# Designing an antibody against the BLM helicase HRDC domain

The target is the HRDC domain of chicken RecQ-like DNA helicase BLM: EEMVKKCLGELTDTCKTLGKIFDVHYFNIFSTSTLKKIAETLSSDAEVLLQIDGVTEDKLEKYGAEIIKVMDKYSEWTTPE

The starting antibody Fv, numbered sequentially along each chain: VH: QVQLVQSGAEVKKPGASVKVSCKASGYTFTSFEMHWVRQAPGQGLEWMGYIDPKDGFTKYNEKFRGKATMTSDTSASTAYMELSSLRSDDTAVYYCARDSEDGFGLAYWGQGTTVTVSS VL: DIVMTQSPSTLSASVGDRVTITCKASQDIEKLLAWYQQKPGKAPKLLISDGTKLVSGVPSRFSGSGSGTEFTLTISSLQPDDFATYFCQQGYGYPSTFGQGTKLEIK

Modelled complex:
């Protein structure tokens, strides 16, 4: 939905920032297809994210704190009724 | 439609400078990197660097550090590359290219700008 | 710098042939590799992103495979429009680098 699209945009911006810090292009952080899958979970749970192809323990250790900060915003806004 | 239109061919003498423009249309200019690639006559492709128009960040191939300066004008949706202290071996076709939104690759290319440096 | 070595440098083939072009990276680049087609006087055209993803609008006879250090571009049944020079490019490390090119010629 629109929330997933906003989440993906913010994840992409986060990866661009991380790429500049680590001196790598942001696709090296997470690929576009991996970011789409992360956004679609609307979850900040590390165990959920590790199930996504392209999300490894090594990458979560390096970049996960910033990714989870983004996902925390979007997981809070999903409200079951 | 995404379109990148570059400025016209240039003939320069050694020691001069040239500024190549790349006008973008059909997409949000600040959402994508603009890369520059050169191709000397009869040669392969060589990546020169990119600019991120959103914040002006640049990353240069070290080979071109000090030779090339990449800038952009977001109000005109235009990227620029200036080459200084031109030498004959700077003779090449220079391309601007926008990165892909769906995986690594340069998805859209300008038509190329031929820069000829001769005495 | 990450060196991208293409093989062969020149390939002669006939219409209808299955052709393969290989690109070898000097270190592991994951899947951060693109394939391009370039015809004389024209800008390169992106064919394959991320090693294996066929770009929209590119004929399905083109396919990419590989990861890590070795990548292959395959044309399953060569057409007259396919005679061109092909380049790979890695996006894993800075500077981004291209292979030297493979010229595909009509036999």
């Amino acid at each position: 939905e629109e929330m997933v699209k906003k989440c993906l945009g913010e994840l992409t911006d986060t990866c661009k920032t991380l790429g500049k810090i680590f001196d790598v292009h942001y696709f090296n952080i997470f690929s576009t297809s991996t970011l789409k899958k992360i956004a679609e979970t609307l979850s900040s749970d590390a165990e959920v994210l590790l199930q996504i192809d392209g999300v490894t323990e090594d990458k979560l250790e390096k970049y996960g704190a910033e990714i989870i900060k983004v996902m925390d915003k979007y997981s809070e806004w999903t409200t079951p009724e | 439609q995404v379109q990148l239109v570059q400025s016209g061919a240039e003939v320069k003498k050694p020691g001069a400078s040239v500024k190549v423009s790349c006008k973008a249309s059909g997409y949000t200019f600040t959402s994508f990197e603009m890369h520059w690639v050169r191709q000397a006559p009869g040669q392969g492709l060589e990546w020169m660097g990119y600019i991120d128009p959103k914040d002006g960040f640049t990353k240069y191939n070290e080979k071109f550090r000090g030779k090339a300066t990449m800038t952009s004008d977001t109000s005109a949706s235009t990227a620029y590359m200036e080459l200084s202290s031109l030498r004959s071996d700077d003779t090449a076709v220079y391309y601007c290219a926008r990165d892909s939104e769906d995986g690594f690759g340069l998805a859209y290319w300008g038509q190329g700008t031929t820069v000829t440096v001769s005495s | 710098d990450i060196v991208m070595t293409q093989s062969p440098s020149t390939l002669s083939a006939s219409v209808g042939d299955r052709v393969t072009i290989t690109c070898k990276a000097s270190q592991d680049i994951e899947k951060l590799l693109a394939w391009y087609q370039q015809k004389p006087g024209k800008a390169p055209k992106l064919l394959i992103s991320d090693g294996t993803k066929l770009v929209s609008g590119v004929p399905s006879r083109f396919s990419g495979s590989g990861s890590g250090t070795e990548f292959t571009l395959t044309i399953s049944s060569l057409q007259p429009d396919d005679f061109a020079t092909y380049f790979c490019q890695q996006g894993y490390g800075y500077p981004s680098t291209f292979g030297q090119g493979t010229k595909l010629e009509i036999k």

Nothing here is measured in a lab: both the structures and the outcomes are computed predictions.

## Mutant 1

What happens with F to D at heavy-chain position 57 and L to F at light-chain position 32?

Result: The mutant ranks far worse, so the starting design remains the parent. In the parent, heavy-chain F57 lies against target K20, and light-chain L32 against target F27 and N28. The mutant cannot be placed reliably on the target, so its contacts offer no explanation.

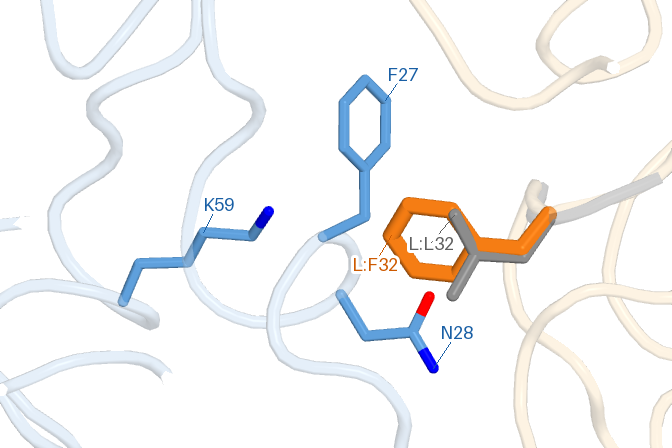
L to F at light-chain position 32 near target F27, N28 and K59 (blue), with the old binder overlaid on the new pose, the old side chain gray and the new orange. Here and below, any dashes link polar atoms that lie close in one sampled model; a bond that most other predictions lack is treated as absent in the text.

## Mutant 2

How does G to I at heavy-chain position 103, in CDR-H3, fare?

Result: It ranks worse and is dropped. Isoleucine, like glycine, only grazes target F27 and T32. Heavy-chain D102 gains a backbone hydrogen bond to target T32, but heavy-chain E33 stops packing on target H25 and heavy-chain K54 loses its salt bridge to target D13. The branched side chain may shift the fit without adding useful packing.

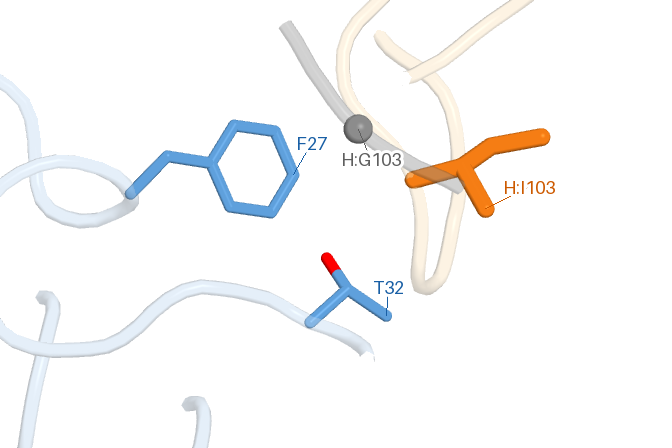
G to I at heavy-chain position 103, with target F27 and T32.

## Mutant 3

What about E to Y at heavy-chain position 33, F to Y at heavy-chain position 57 and L to F at light-chain position 32?

Result: This mutant ranks better and becomes the parent. Where heavy-chain E33 engages only target H25, tyrosine spreads across K16, H25 and Y26, and heavy-chain D99 takes over hydrogen bonding to H25. Heavy-chain Y57 still covers target K20, and light-chain F32 meets target N28. Broader aromatic packing plausibly helps, though no single mutation can be credited.

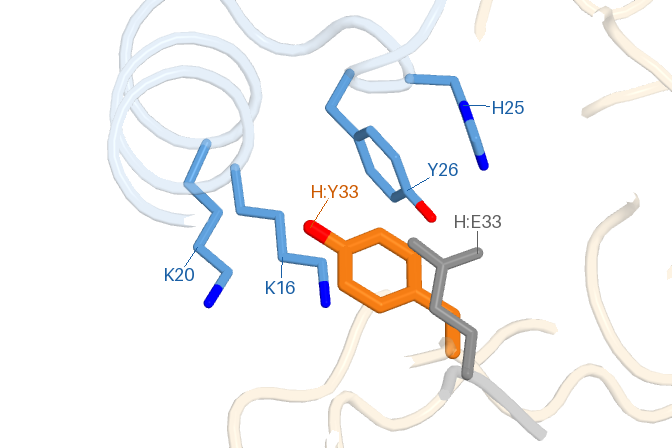
E to Y at heavy-chain position 33, with target K16, K20, H25 and Y26.

## Mutant 4

What does G to Y at heavy-chain position 103 do?

Result: It ranks better and is carried forward. Glycine only brushes target F27, whereas tyrosine rests on target S33. Neighboring heavy-chain D102 trades its packing for a salt bridge to target K36. A flat ring seems to reach helix surface that glycine leaves uncovered.

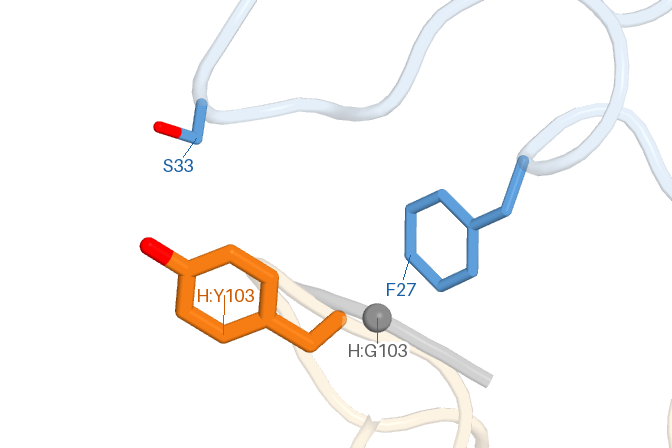
G to Y at heavy-chain position 103, with target F27 and S33.

## Mutant 5

What follows from D to Y at heavy-chain position 55 and F to T at light-chain position 32?

Result: The ranking is about the same, and the parent stays. Heavy-chain position 55 exchanges a salt bridge to target K20 for a hydrogen bond to target D13. Light-chain position 32 exchanges packing on target F27 and N28 for a hydrogen bond to N28. Along with new CDR-H3 contacts, these gains may offset the losses.

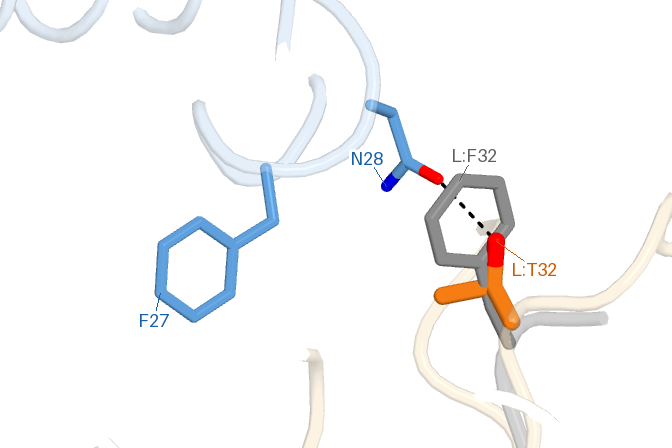
F to T at light-chain position 32, with target F27 and N28.

## Mutant 6

How does V to E at light-chain position 55, in CDR-L2, compare?

Result: It ranks about level with the parent and is not kept. Neither side chain makes lasting contact with the target, which probably explains why the new charge matters little.

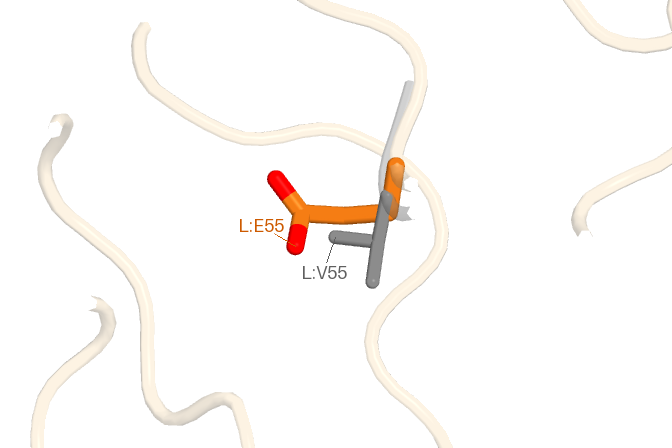
V to E at light-chain position 55, with no target residue near enough to draw.

## Mutant 7

What about S to H at heavy-chain position 100, F to L at light-chain position 32 and S to T at light-chain position 96?

Result: The combination ranks worse and is discarded. Heavy-chain position 100 still only skims target F27, and light-chain position 96 still has no steady contact. Light-chain L32 keeps target N28 but loses F27, while a backbone hydrogen bond to N28 moves from light-chain G91 to Y92. Losing the ring may be the cost.

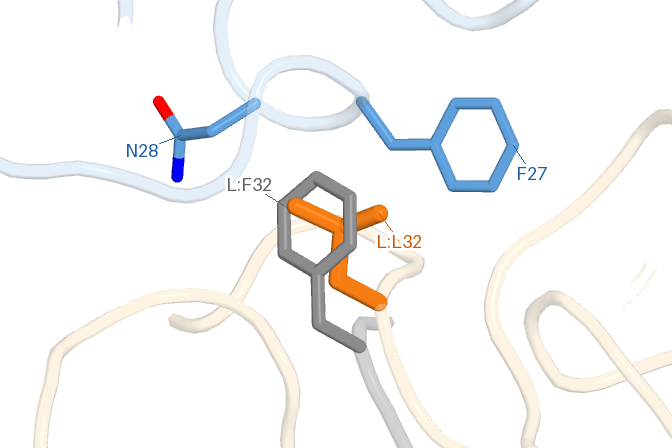
F to L at light-chain position 32, with target F27 and N28.

## Mutant 8

What happens with D to E at heavy-chain position 99, Y to I at heavy-chain position 103 and K to G at light-chain position 31?

Result: The ranking is essentially unchanged, so the parent stays. The longer heavy-chain E99 hydrogen bonds to target Y26 as well as H25, while heavy-chain I103 loses the packing on target S33. These effects may cancel. Light-chain position 31 has no stable contact either way.

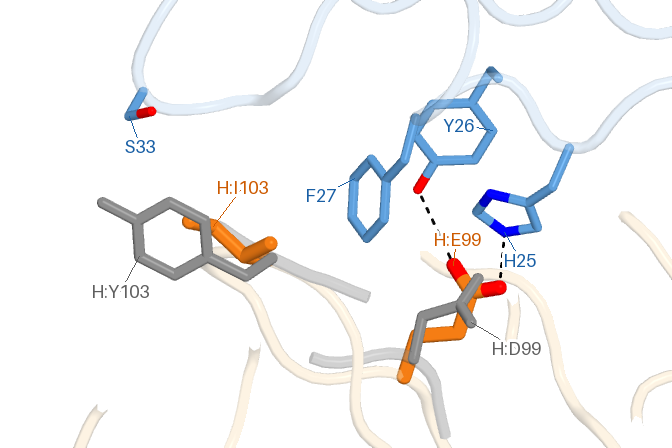
D to E at heavy-chain position 99 and Y to I at 103, with target H25, Y26, F27 and S33.

## Mutant 9

How do Y to F at heavy-chain position 33, Y to R at heavy-chain position 103 and F to L at light-chain position 32 fare?

Result: Together they rank worse, and none is kept. Without the hydroxyl, heavy-chain F33 holds target K16 and Y26 but not H25, which also loses packing from heavy-chain D99 and a hydrogen bond from light-chain Y94. Heavy-chain R103 leaves target S33, while light-chain L32 retains target F27 and N28. Thinner contact around H25 and S33 is a plausible cause.

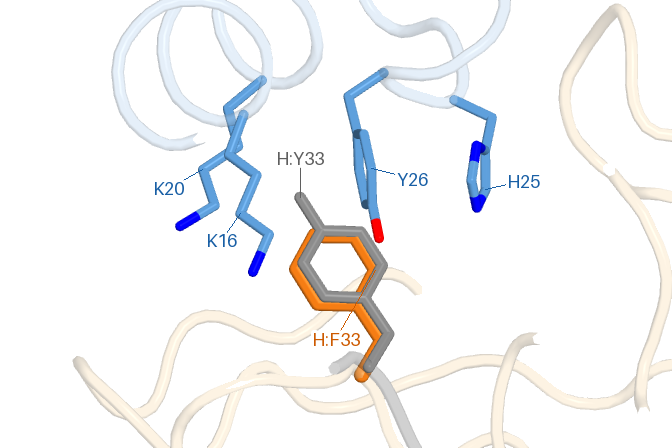
Y to F at heavy-chain position 33, with target K16, K20, H25 and Y26.

## Mutant 10

What follows from H to S at heavy-chain position 35 and Y to M at light-chain position 94?

Result: This pair ranks far worse, leaving the parent in place. Methionine still lies along target D23, V24 and H25, but lacks tyrosine's hydroxyl for bonding to the H25 backbone. Serine loses histidine's faint contact with H25 and may leave nearby loops less supported. Either mutation could be responsible.

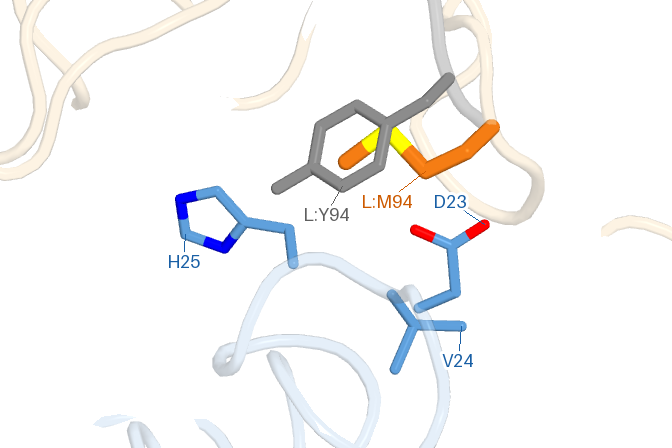
Y to M at light-chain position 94, with target D23, V24 and H25.

## Mutant 11

What about three heavy-chain mutations: Y to E at position 33, H to S at position 35 and D to Y at position 102?

Result: The mutant ranks far worse and is dropped. Heavy-chain E33 retreats to target H25 alone, and heavy-chain S35 has no steady contact. Heavy-chain Y102 replaces a salt bridge with packing on target T32, S33 and K36, while heavy-chain D52 swings from target K20 to K16. Both mutants with serine at position 35 fall sharply, which makes it a suspect without isolating it.

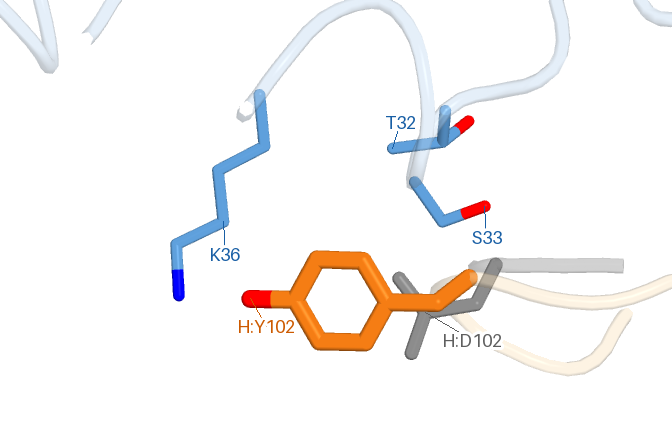
D to Y at heavy-chain position 102, with target T32, S33 and K36.

## Mutant 12

What do S to Y at heavy-chain position 31 and K to H at heavy-chain position 54 do?

Result: They rank worse, so the parent stands. Heavy-chain position 31 bonds to target K16 through its backbone, and tyrosine adds no contact. Histidine, shorter than lysine and mostly neutral, loses the salt bridge to target D13. That loss, along with heavy-chain D102's bridge to target K36, may explain the decline.

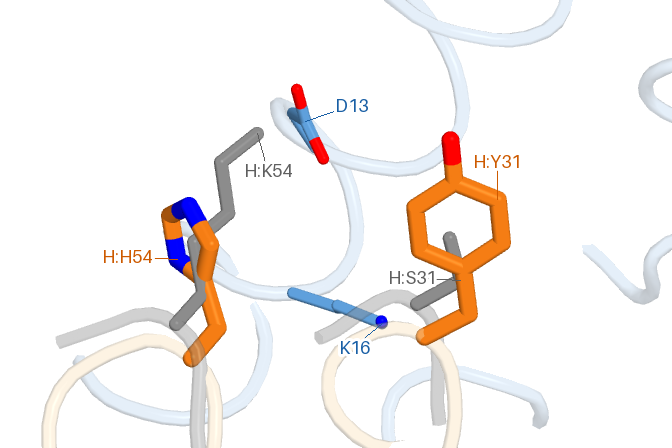
S to Y at heavy-chain position 31 and K to H at 54, with target D13 and K16.

## Mutant 13

What happens with F to L at heavy-chain position 32, E to D at heavy-chain position 101 and F to L at light-chain position 32?

Result: Ranking worse than the parent, this mutant is set aside. Heavy-chain position 32 stays marginal, and light-chain L32 keeps target F27 and N28. Heavy-chain D101 loses the backbone hydrogen bond to target T32, while heavy-chain K54 and Y103 release target D13 and S33, respectively. Despite gains elsewhere, the loops may sit less well.

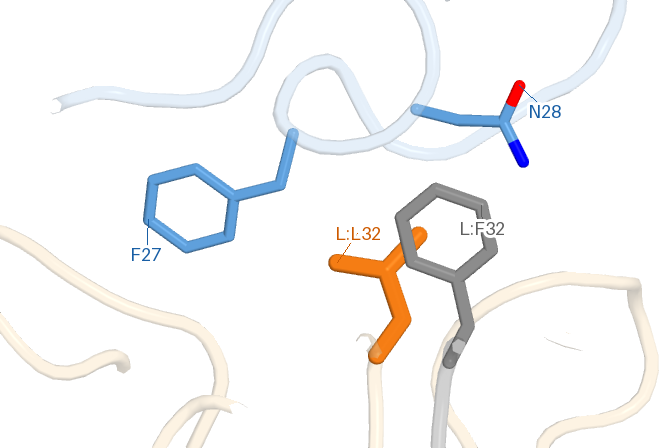
F to L at light-chain position 32, with target F27 and N28.

## Mutant 14

How do F to D at heavy-chain position 32 and E to W at heavy-chain position 101 compare?

Result: The pair ranks far worse and is not kept. Heavy-chain D32 gains a hydrogen bond and packing with target Y26, and heavy-chain W101 preserves the backbone bond to target T32. Heavy-chain D102 loses its salt bridge to target K36, but the contacts hardly explain so large a fall. Perhaps the phenylalanine supports CDR-H1 from within.

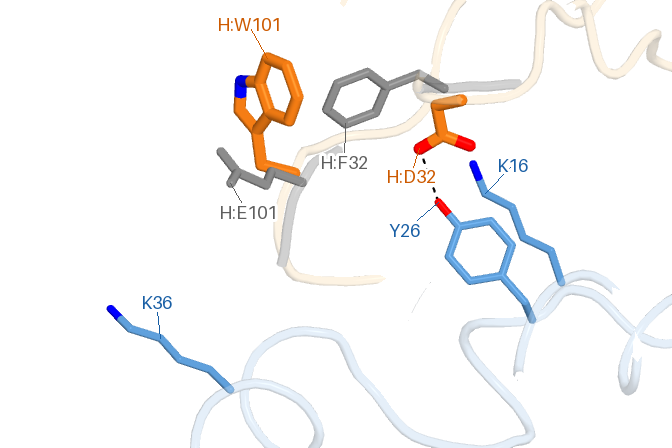
F to D at heavy-chain position 32 and E to W at 101, with target K16, Y26 and K36.

## Mutant 15

What about D to E at heavy-chain position 102, F to L at light-chain position 32 and Y to L at light-chain position 92?

Result: The parent stays, as this mutant ranks worse. Heavy-chain E102 keeps the salt bridge to target K36 and adds packing on T32. Light-chain L92 gains a backbone bond to target N28, but light-chain L32 leaves target F27 and scarcely reaches N28. The lost aromatic packing may outweigh the gains.

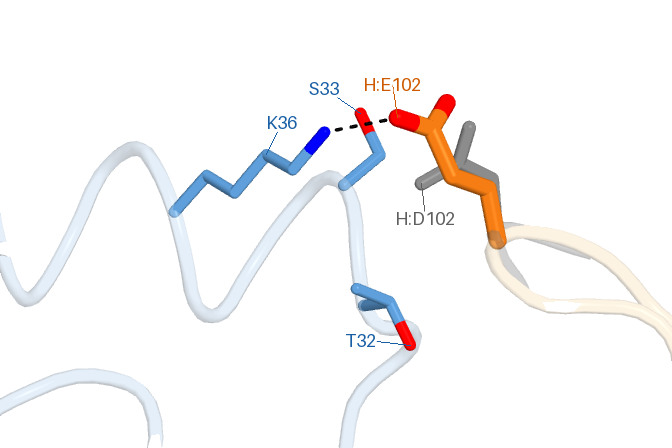
D to E at heavy-chain position 102, with target T32, S33 and K36.

## Mutant 16

What follows from E to F at heavy-chain position 101 and D to W at heavy-chain position 102?

Result: The mutant ranks better and replaces the parent. Heavy-chain F101 keeps its backbone bond to target T32 and now packs there too. Heavy-chain W102 gives up the salt bridge to target K36 but covers T32, S33 and K36, bonding backbone to backbone with T32. Broad rings appear to suit this helix, though the two contributions cannot be separated.

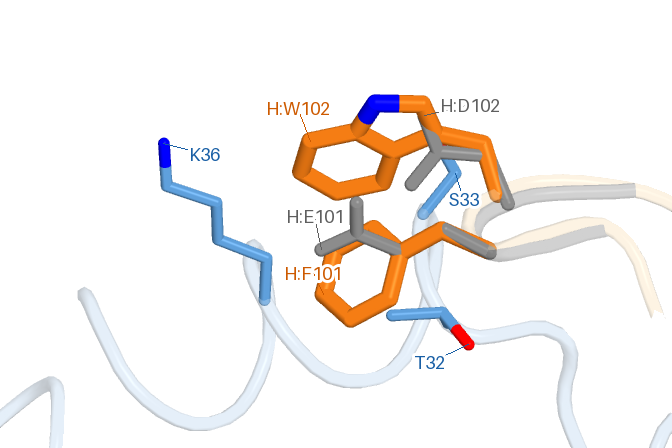
E to F at heavy-chain position 101 and D to W at 102, with target T32, S33 and K36.

## The final design

Mutant 16 is the best overall, combining its mutations with those of mutants 3 and 4: VH: QVQLVQSGAEVKKPGASVKVSCKASGYTFTSFYMHWVRQAPGQGLEWMGYIDPKDGYTKYNEKFRGKATMTSDTSASTAYMELSSLRSDDTAVYYCARDSFWYFGLAYWGQGTTVTVSS VL: DIVMTQSPSTLSASVGDRVTITCKASQDIEKFLAWYQQKPGKAPKLLISDGTKLVSGVPSRFSGSGSGTEFTLTISSLQPDDFATYFCQQGYGYPSTFGQGTKLEIK

It ranks far better than the start, and its interface is predicted with confidence.

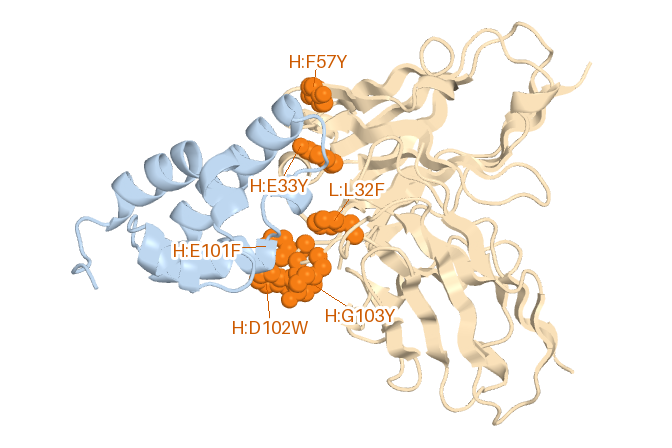
The final complex, with the target pale blue, the binder pale orange and side chains that differ from the start as orange spheres.

## What this target wants

The predictions favor aromatic packing on three patches. Heavy-chain F101, W102 and Y103 cover target T32, S33 and K36. Heavy-chain Y33 and light-chain Y94 surround target H25, with an acid at heavy-chain position 99 supplying a hydrogen bond. Light-chain F32 meets target F27 and N28. Of these, only heavy-chain Y103 shows its benefit as a single mutation.

The favored design also pairs charges: heavy-chain K54 and K59 face target D13 and D23, while heavy-chain D52 and D55 face target K20, with heavy-chain Y57 packed alongside. D55 appears replaceable in at least one combination.

On the heavy chain, the predictions disfavor mutants with serine at position 35, aspartate at 32 or 57, histidine at 54, or the tyrosine removed from 33. Every return to leucine at light-chain position 32 also ranks worse, although threonine is tolerated in one pairing. These warnings all come from combined mutations. Added bulk is not enough either: the favored rings lie against the target while the contacts around H25 stay intact.